The target is a DUF4430 domain-containing protein from a Leptospiraceae bacterium, possibly a single domain of it.

Target sequence: MKAKWIIAILIVASLHCSPGEQSQSASGENSIEITLEGPSNAPEANKAIKVEFEEGTVLDLLLKTSSQGLLKFKYSGVGEKAFVESLQGVGPAGDGESGKYWIYSINGKLSNLGVGSQTIRGGDRLKWCYLSFAERNNCADK

Its site combines strand residues (S76, F83, E85, Y101, I103), a helical stretch from F133 to N137, and loops around E80, G96 and N112. The binder is a nanobody of 113 residues, numbered sequentially along its chain and not by an antibody scheme.

Starting binder: QVQLVESGGGLVQPGRSLRLSCAASGYDLSLSWVAWYRQAPGKQRELVASITSADRTNYADSVKGRFTISRDNGKNTVYLQMNSLKPEDTAVYYCNVFVYDYWGQGTQVTVSS

The two are predicted to dock like this:
């Protein structure tokens, strides 16, 4: 006599679950949350999106978001020298200690790499922050 | 783990040049955002120059045209070329990597006749 496993698969999406309030616990591994924290006077540079993405560079991800009409960006350079000139029409401003740039973190940790060198994969959280070098830790988790 | 070593400081006369080096071990400076800071006695630490992962540079107004930041990825090193040095450039110079917020011993630069 074979023991039959009683497969009572009931995923209750509307109840208070222990796993927390994430949108999905398993199937989100092929998507990336992208958050933009831009200047306050540029509403389109202050938003969050979610995009399907398996693996590649941050540049590959940005190119995909642009092809889907989700984000607008401009960049210069190629490969590991690629540089994001603007996101949502906002680019670098100021010089010296007042200089502001788009910087980013992945899973709450600042990236020191350019967009053409930094790898990223589904399940990651990407945050873009419009900050000076001195303010850079404001883009990372505390 | 990660270690940044500043070197190349010294005592020089006004108008002379020095080249500072920031060498890393345990961390790859290749395409990293790196900054040079300086701190004179009794003063706050101030940004001197930075270089982004795409080799875009930024300078404090007080050093523009005199100082140049550059990198040599083959040596895992970032440089600060300091020309036309002035007594006001006297300070301890530190390098700082964007992703780590810690400071080493620095390298002393003294510009005096």

All structures and effects on binding here are computed, not measured, and may be mistaken. Each trial mutates the best design so far, called the incumbent, and is compared with it. Mutations always refer to the binder.

Trial 1 makes W33F in CDR1, and the variant scores below the starting design. W33 lies against the target's Y101, I103 and F133, and its backbone hydrogen-bonds to N112. With phenylalanine, no reliable binding pose emerges. The smaller ring may be unable to span this hydrophobic patch, and W33 stays.

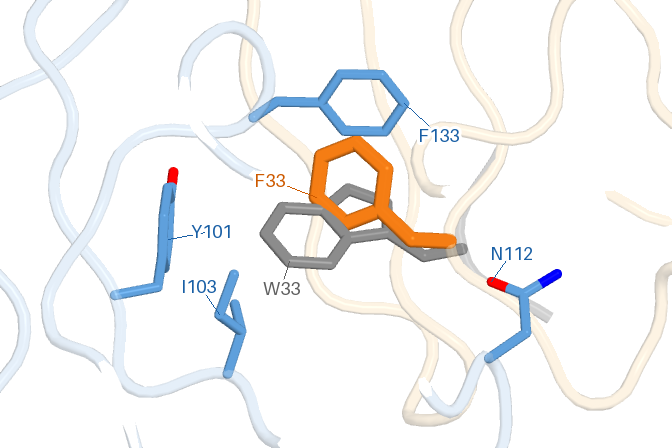
W33F, overlaid on the earlier pose, beside target Y101, I103, N112 and F133, with the old side chain gray, the new one orange and target residues blue. Here and below, any dashes link polar atoms that lie close in one sampled model; the discussion ignores those that don't recur across predictions.

Trial 2 combines N58Y in CDR2 with V99S in CDR3, and the pair underperforms in silico. N58 hydrogen-bonds to the backbone of target G96, while V99 rests on L110, S111 and N112. The variant cannot be placed with confidence. Crowding by tyrosine or lost packing with serine could be responsible, and neither mutation is kept.

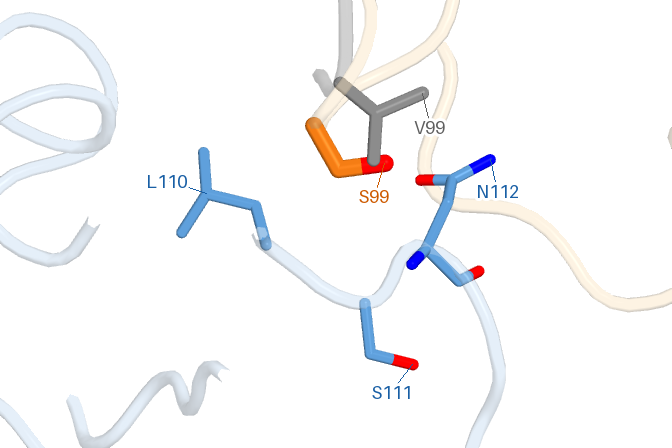
V99S with target L110, S111 and N112.

Trial 3 makes L31K in CDR1, which is expected to enhance affinity. Leucine packs against the target's E80 and K81. The lysine variant instead shows a backbone hydrogen bond to N112, while binder F98 loses contact with S111 and N112. These shifts do not clearly explain the gain, although a positive charge plausibly suits the neighborhood of E80. This variant becomes the incumbent.

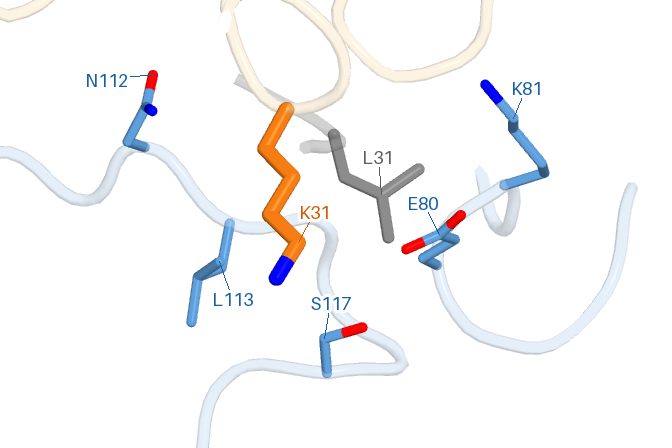
L31K with target E80, K81, N112, L113 and S117.

Trial 4 introduces S53D in CDR2 and scores far below the incumbent. S53 makes a backbone hydrogen bond to target K81, and the aspartate variant has no dependable pose. Aspartate could in principle keep a backbone bond, so the cause may be its charge near target E80 or a change in loop shape. Serine remains.

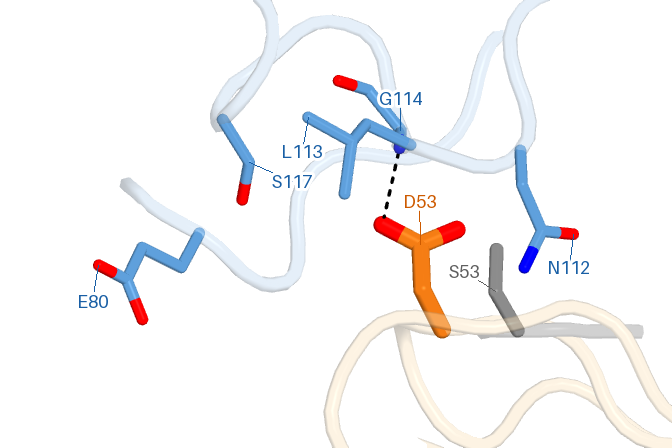
S53D with target E80, N112, L113, G114 and S117.

Trial 5 pairs Y27K with V34G, both in CDR1, and is expected to reduce affinity sharply. Y27 hydrogen-bonds to target N112, whereas V34 only grazes F133. No convincing complex forms in the model. Lysine may forfeit the hydrogen bond, and glycine may loosen the support for neighboring W33, but the effects cannot be separated. Both are dropped.

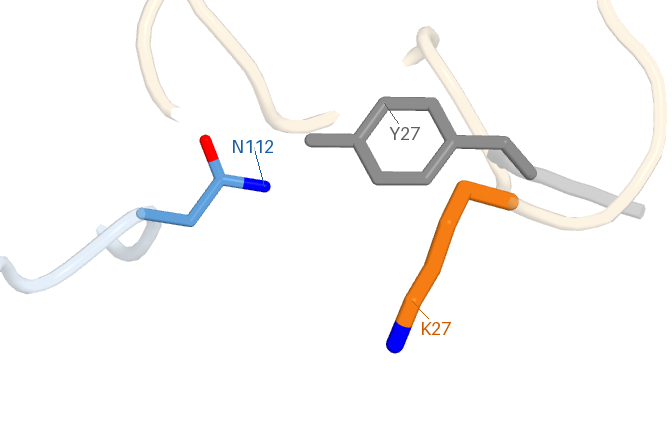
Y27K, overlaid on the earlier pose, with target N112.

Trial 6 makes S30R in CDR1 and scores about level with the incumbent. Serine only brushes target K81, and arginine finds no lasting partner. The backbone bond from binder S53 to K81 disappears at no evident cost. Position 30 seems peripheral, and the incumbent stands.

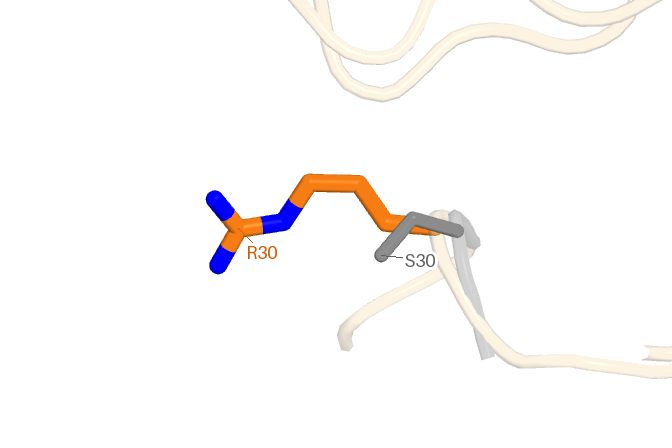
S30R, with no target residue near enough to draw.

Trial 7 places N96L in CDR3, and the result outperforms the incumbent in silico. Asparagine hydrogen-bonds to target R136, while leucine packs against F133. Binder K31 also gains contact with E80. Adding a nonpolar side chain beside the aromatic F133 is apparently worth more than the polar bond it replaces. L96 is carried forward with K31.

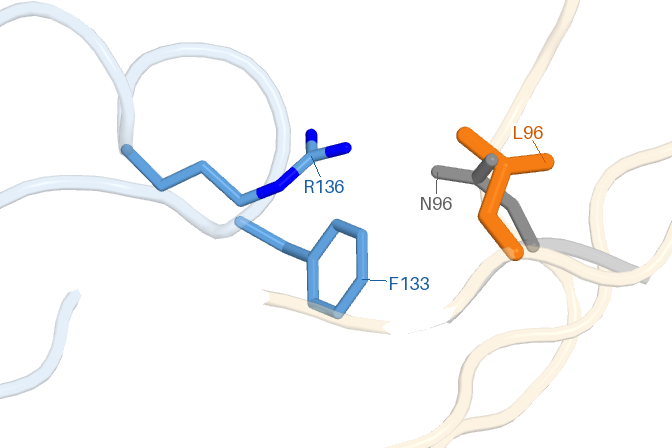
N96L with target F133 and R136.

Trial 8 combines R56T in CDR2 with V99Q in CDR3, and scores far below the incumbent. R56 hydrogen-bonds to target S76, lies on F83 and forms a salt bridge with E85. Threonine manages only a hydrogen bond to E85. Q99 keeps valine's contacts with L110 and N112, but not S111.

Nearby, binder W33 and T52 pick up F83, and A54 shifts from F83 to S76. Binder D55 loses its salt bridge to K81, and L47 its packing on E97. The weakened charge pairing around CDR2 is a plausible cause, though neither mutation is isolated. Both are discarded.

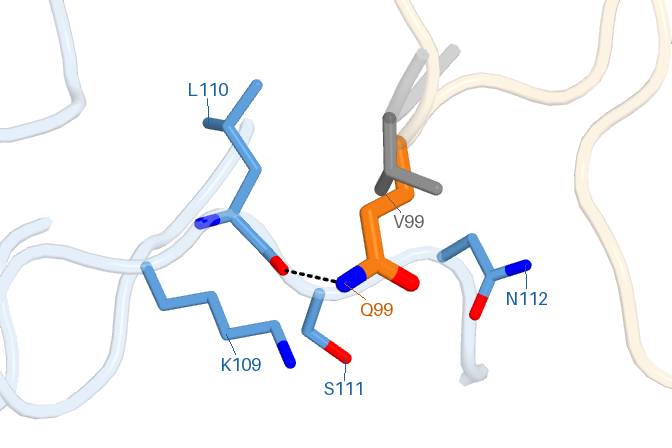
V99Q with target K109, L110, S111 and N112.

Trial 9 makes W33F again, now alongside K31 and L96, and it underperforms by a wide margin in silico. Tryptophan still covers the target's Y101, I103 and F133, and phenylalanine again yields no trustworthy pose. Agreement across both backgrounds suggests that an aromatic ring alone is not enough and that tryptophan's larger surface matters. W33 is retained.

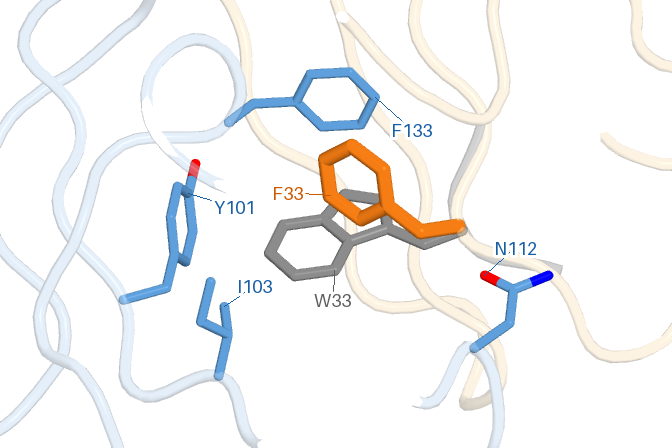
W33F, overlaid on the earlier pose, with target Y101, I103, N112 and F133.

Trial 10 introduces R56P in CDR2, which is expected to reduce affinity greatly. Arginine's contacts with target S76, F83 and E85 give way to an uncertain pose. Proline lacks both the reach and the charge, and it may also distort the backbone. As with threonine, removing the long basic side chain accompanies a large drop, so R56 stays.

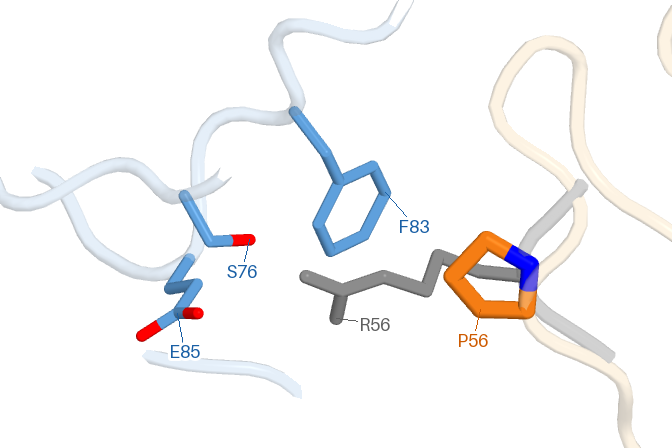
R56P with target S76, F83 and E85.

Trial 11 makes D55G in CDR2 and also scores far below the incumbent. D55 forms a salt bridge with target K81, and the glycine variant has no well-defined placement. Loss of that charge pair is the simplest reading, though added loop flexibility could contribute. Aspartate is kept.

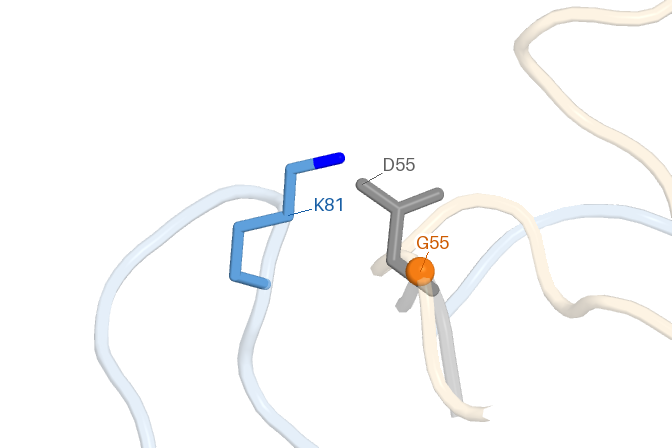
D55G, overlaid on the earlier pose, with target K81.

Trial 12 places F98M in CDR3, and the variant underperforms in silico. F98 nestles among the target's I103, L110, S111, F133 and R136. Methionine keeps I103, R136 and the backbone hydrogen bond to R136, and touches N112, but gives up L110, S111 and F133. Elsewhere, binder Y27 packs on N112, and binder R71 comes near the like-charged K81. A flexible chain probably fills this pocket less well than a broad ring, and F98 remains.

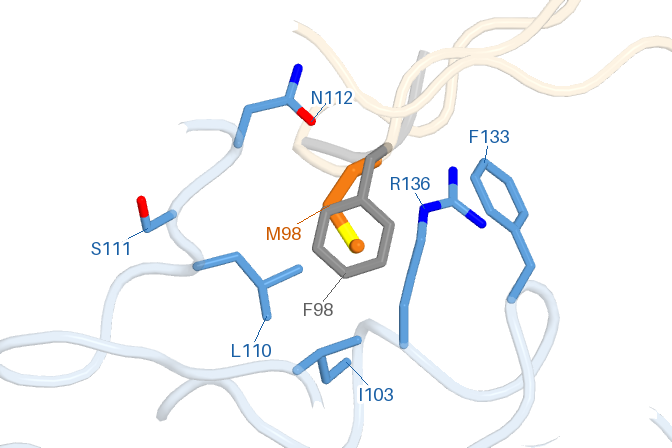
F98M with target I103, L110, S111, N112, F133 and R136.

Trial 13 makes D101F in CDR3, and a steep reduction in affinity is expected. The binder's D101 forms a salt bridge with target R136, and no credible pose is found with phenylalanine. This position appears to call for a counter-charge more than for hydrophobic bulk. The mutation is dropped.

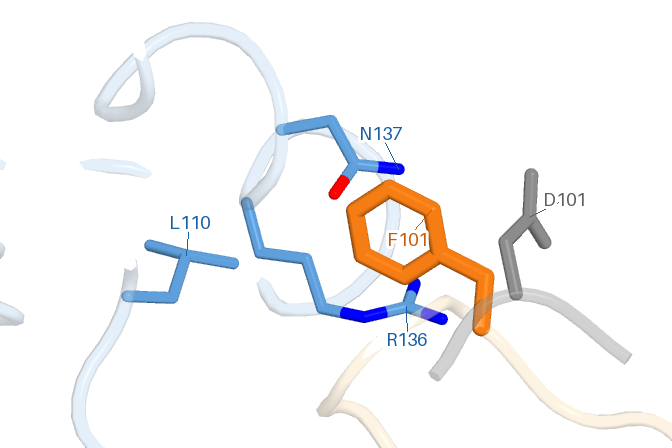
D101F, overlaid on the earlier pose, with target L110, R136 and N137.

Trial 14 introduces K31Y in CDR1 and scores below the incumbent. In the incumbent, K31 now both packs against target E80 and forms a salt bridge with it. Tyrosine hydrogen-bonds to E80 and lies against E80 and K81. Farther away, binder N58 loses contact with D95, and Y59 loses its backbone bond to G96. Both leucine and tyrosine fare worse than lysine here, which suggests that the charge is what counts. K31 stays.

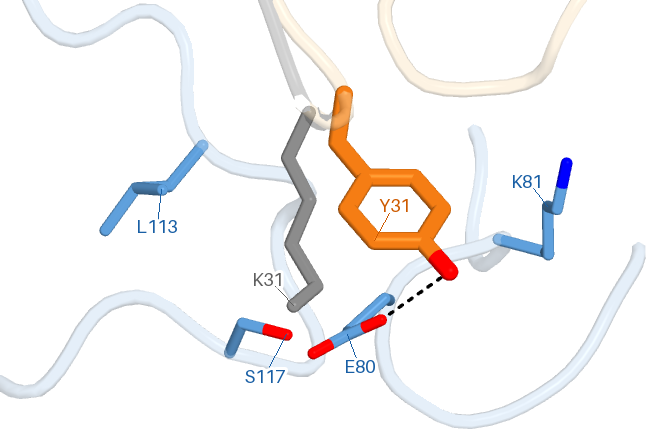
K31Y with target E80, K81, L113 and S117.

Trial 15 makes Y27H in CDR1, and predicted affinity is essentially unchanged. Histidine hydrogen-bonds to target N112 just as tyrosine does. Either polar ring seems adequate, and the incumbent keeps Y27.

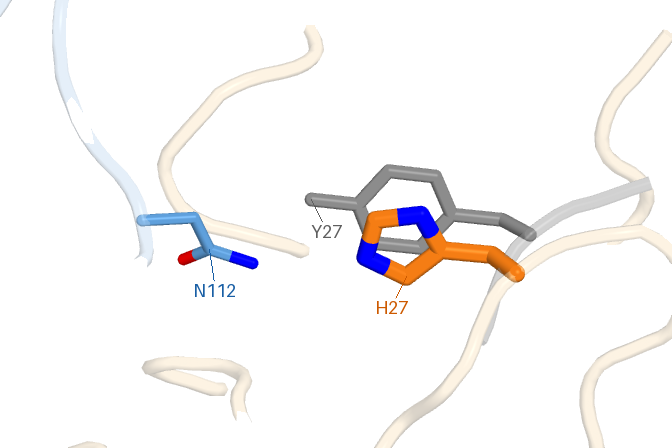
Y27H with target N112.

Trial 16 pairs S50L in CDR2 with V97Y in CDR3, and together they outperform the incumbent in silico. S50 scarcely reaches target Y101, whereas leucine packs against both Y101 and F133. Position 97 only skims F133 and R136, whether it holds valine or tyrosine. Binder N58 also gains a hydrogen bond to the backbone of G94. Fuller coverage of the aromatic patch is a plausible explanation, but leucine is not tested alone and cannot take sole credit. Both mutations enter the incumbent.

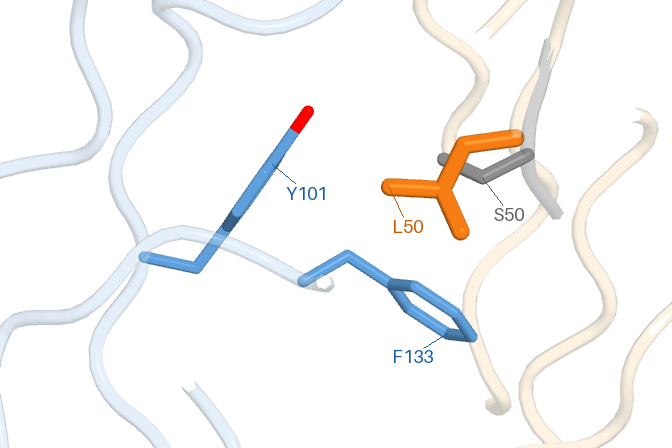
S50L with target Y101 and F133.

Trial 17 makes S30R on this new background, and it scores about the same as the incumbent. Serine and arginine each make only glancing contact with target K81. The position again looks tolerant, and S30 is left in place.

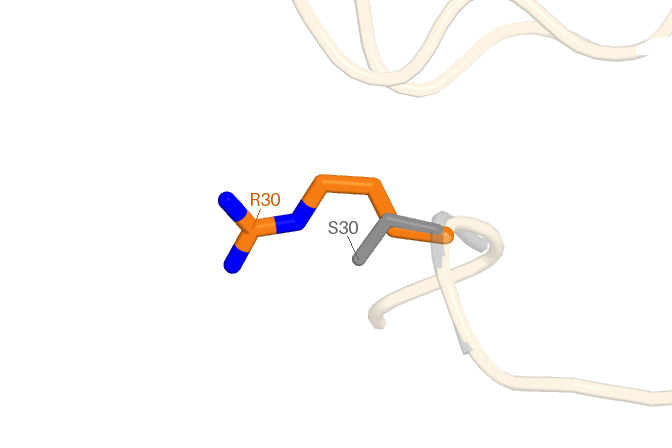
S30R, with no target residue within drawing distance.

The best design overall is the one from trial 16, carrying L31K, S50L, N96L and V97Y. It scores far above the start, and its interface is predicted with moderate confidence.

Final binder: QVQLVESGGGLVQPGRSLRLSCAASGYDLSKSWVAWYRQAPGKQRELVALITSADRTNYADSVKGRFTISRDNGKNTVYLQMNSLKPEDTAVYYCLYFVYDYWGQGTQVTVSS

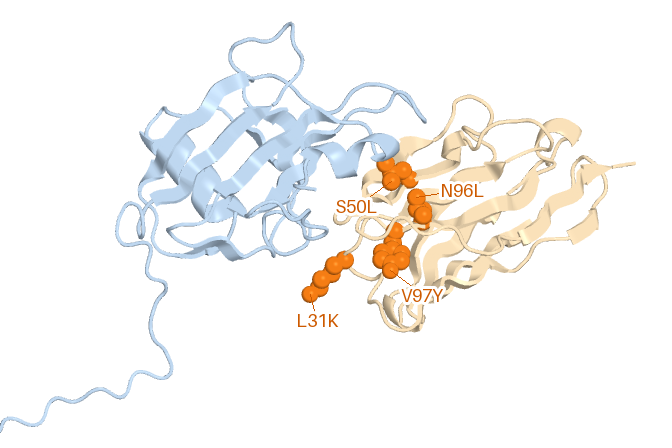
The final complex, with the target pale blue, the binder pale orange and side chains that differ from the start as orange spheres.

The predictions favor a binder that covers the target's hydrophobic patch of Y101, I103 and F133 with large nonpolar side chains. Tryptophan at binder position 33 and phenylalanine at 98 carry this core, supported by A35 and Y37. Leucine is preferred over asparagine at 96, although its F133 contact is not evident in the final model. Leucine at 50 is favored in combination with tyrosine at 97.

Around that core, the predictions favor complementary charges: binder K31 with target E80, D55 with K81, R56 with E85, and D101 with R136. Binder N58 and Y59 hydrogen-bond to the backbone of the target's G94 to G96 loop, and K64 pairs with D95. Tyrosine and histidine serve about equally at position 27, facing N112, and position 30 accepts serine or arginine.

The changes to avoid, on these predictions, are a smaller ring at 33, methionine at 98, aspartate at 53, and loss of the charge at 31, 55, 56 or 101. Replacements at 34, 58 and 99 lose ground only as members of pairs, so their individual requirements remain uncertain.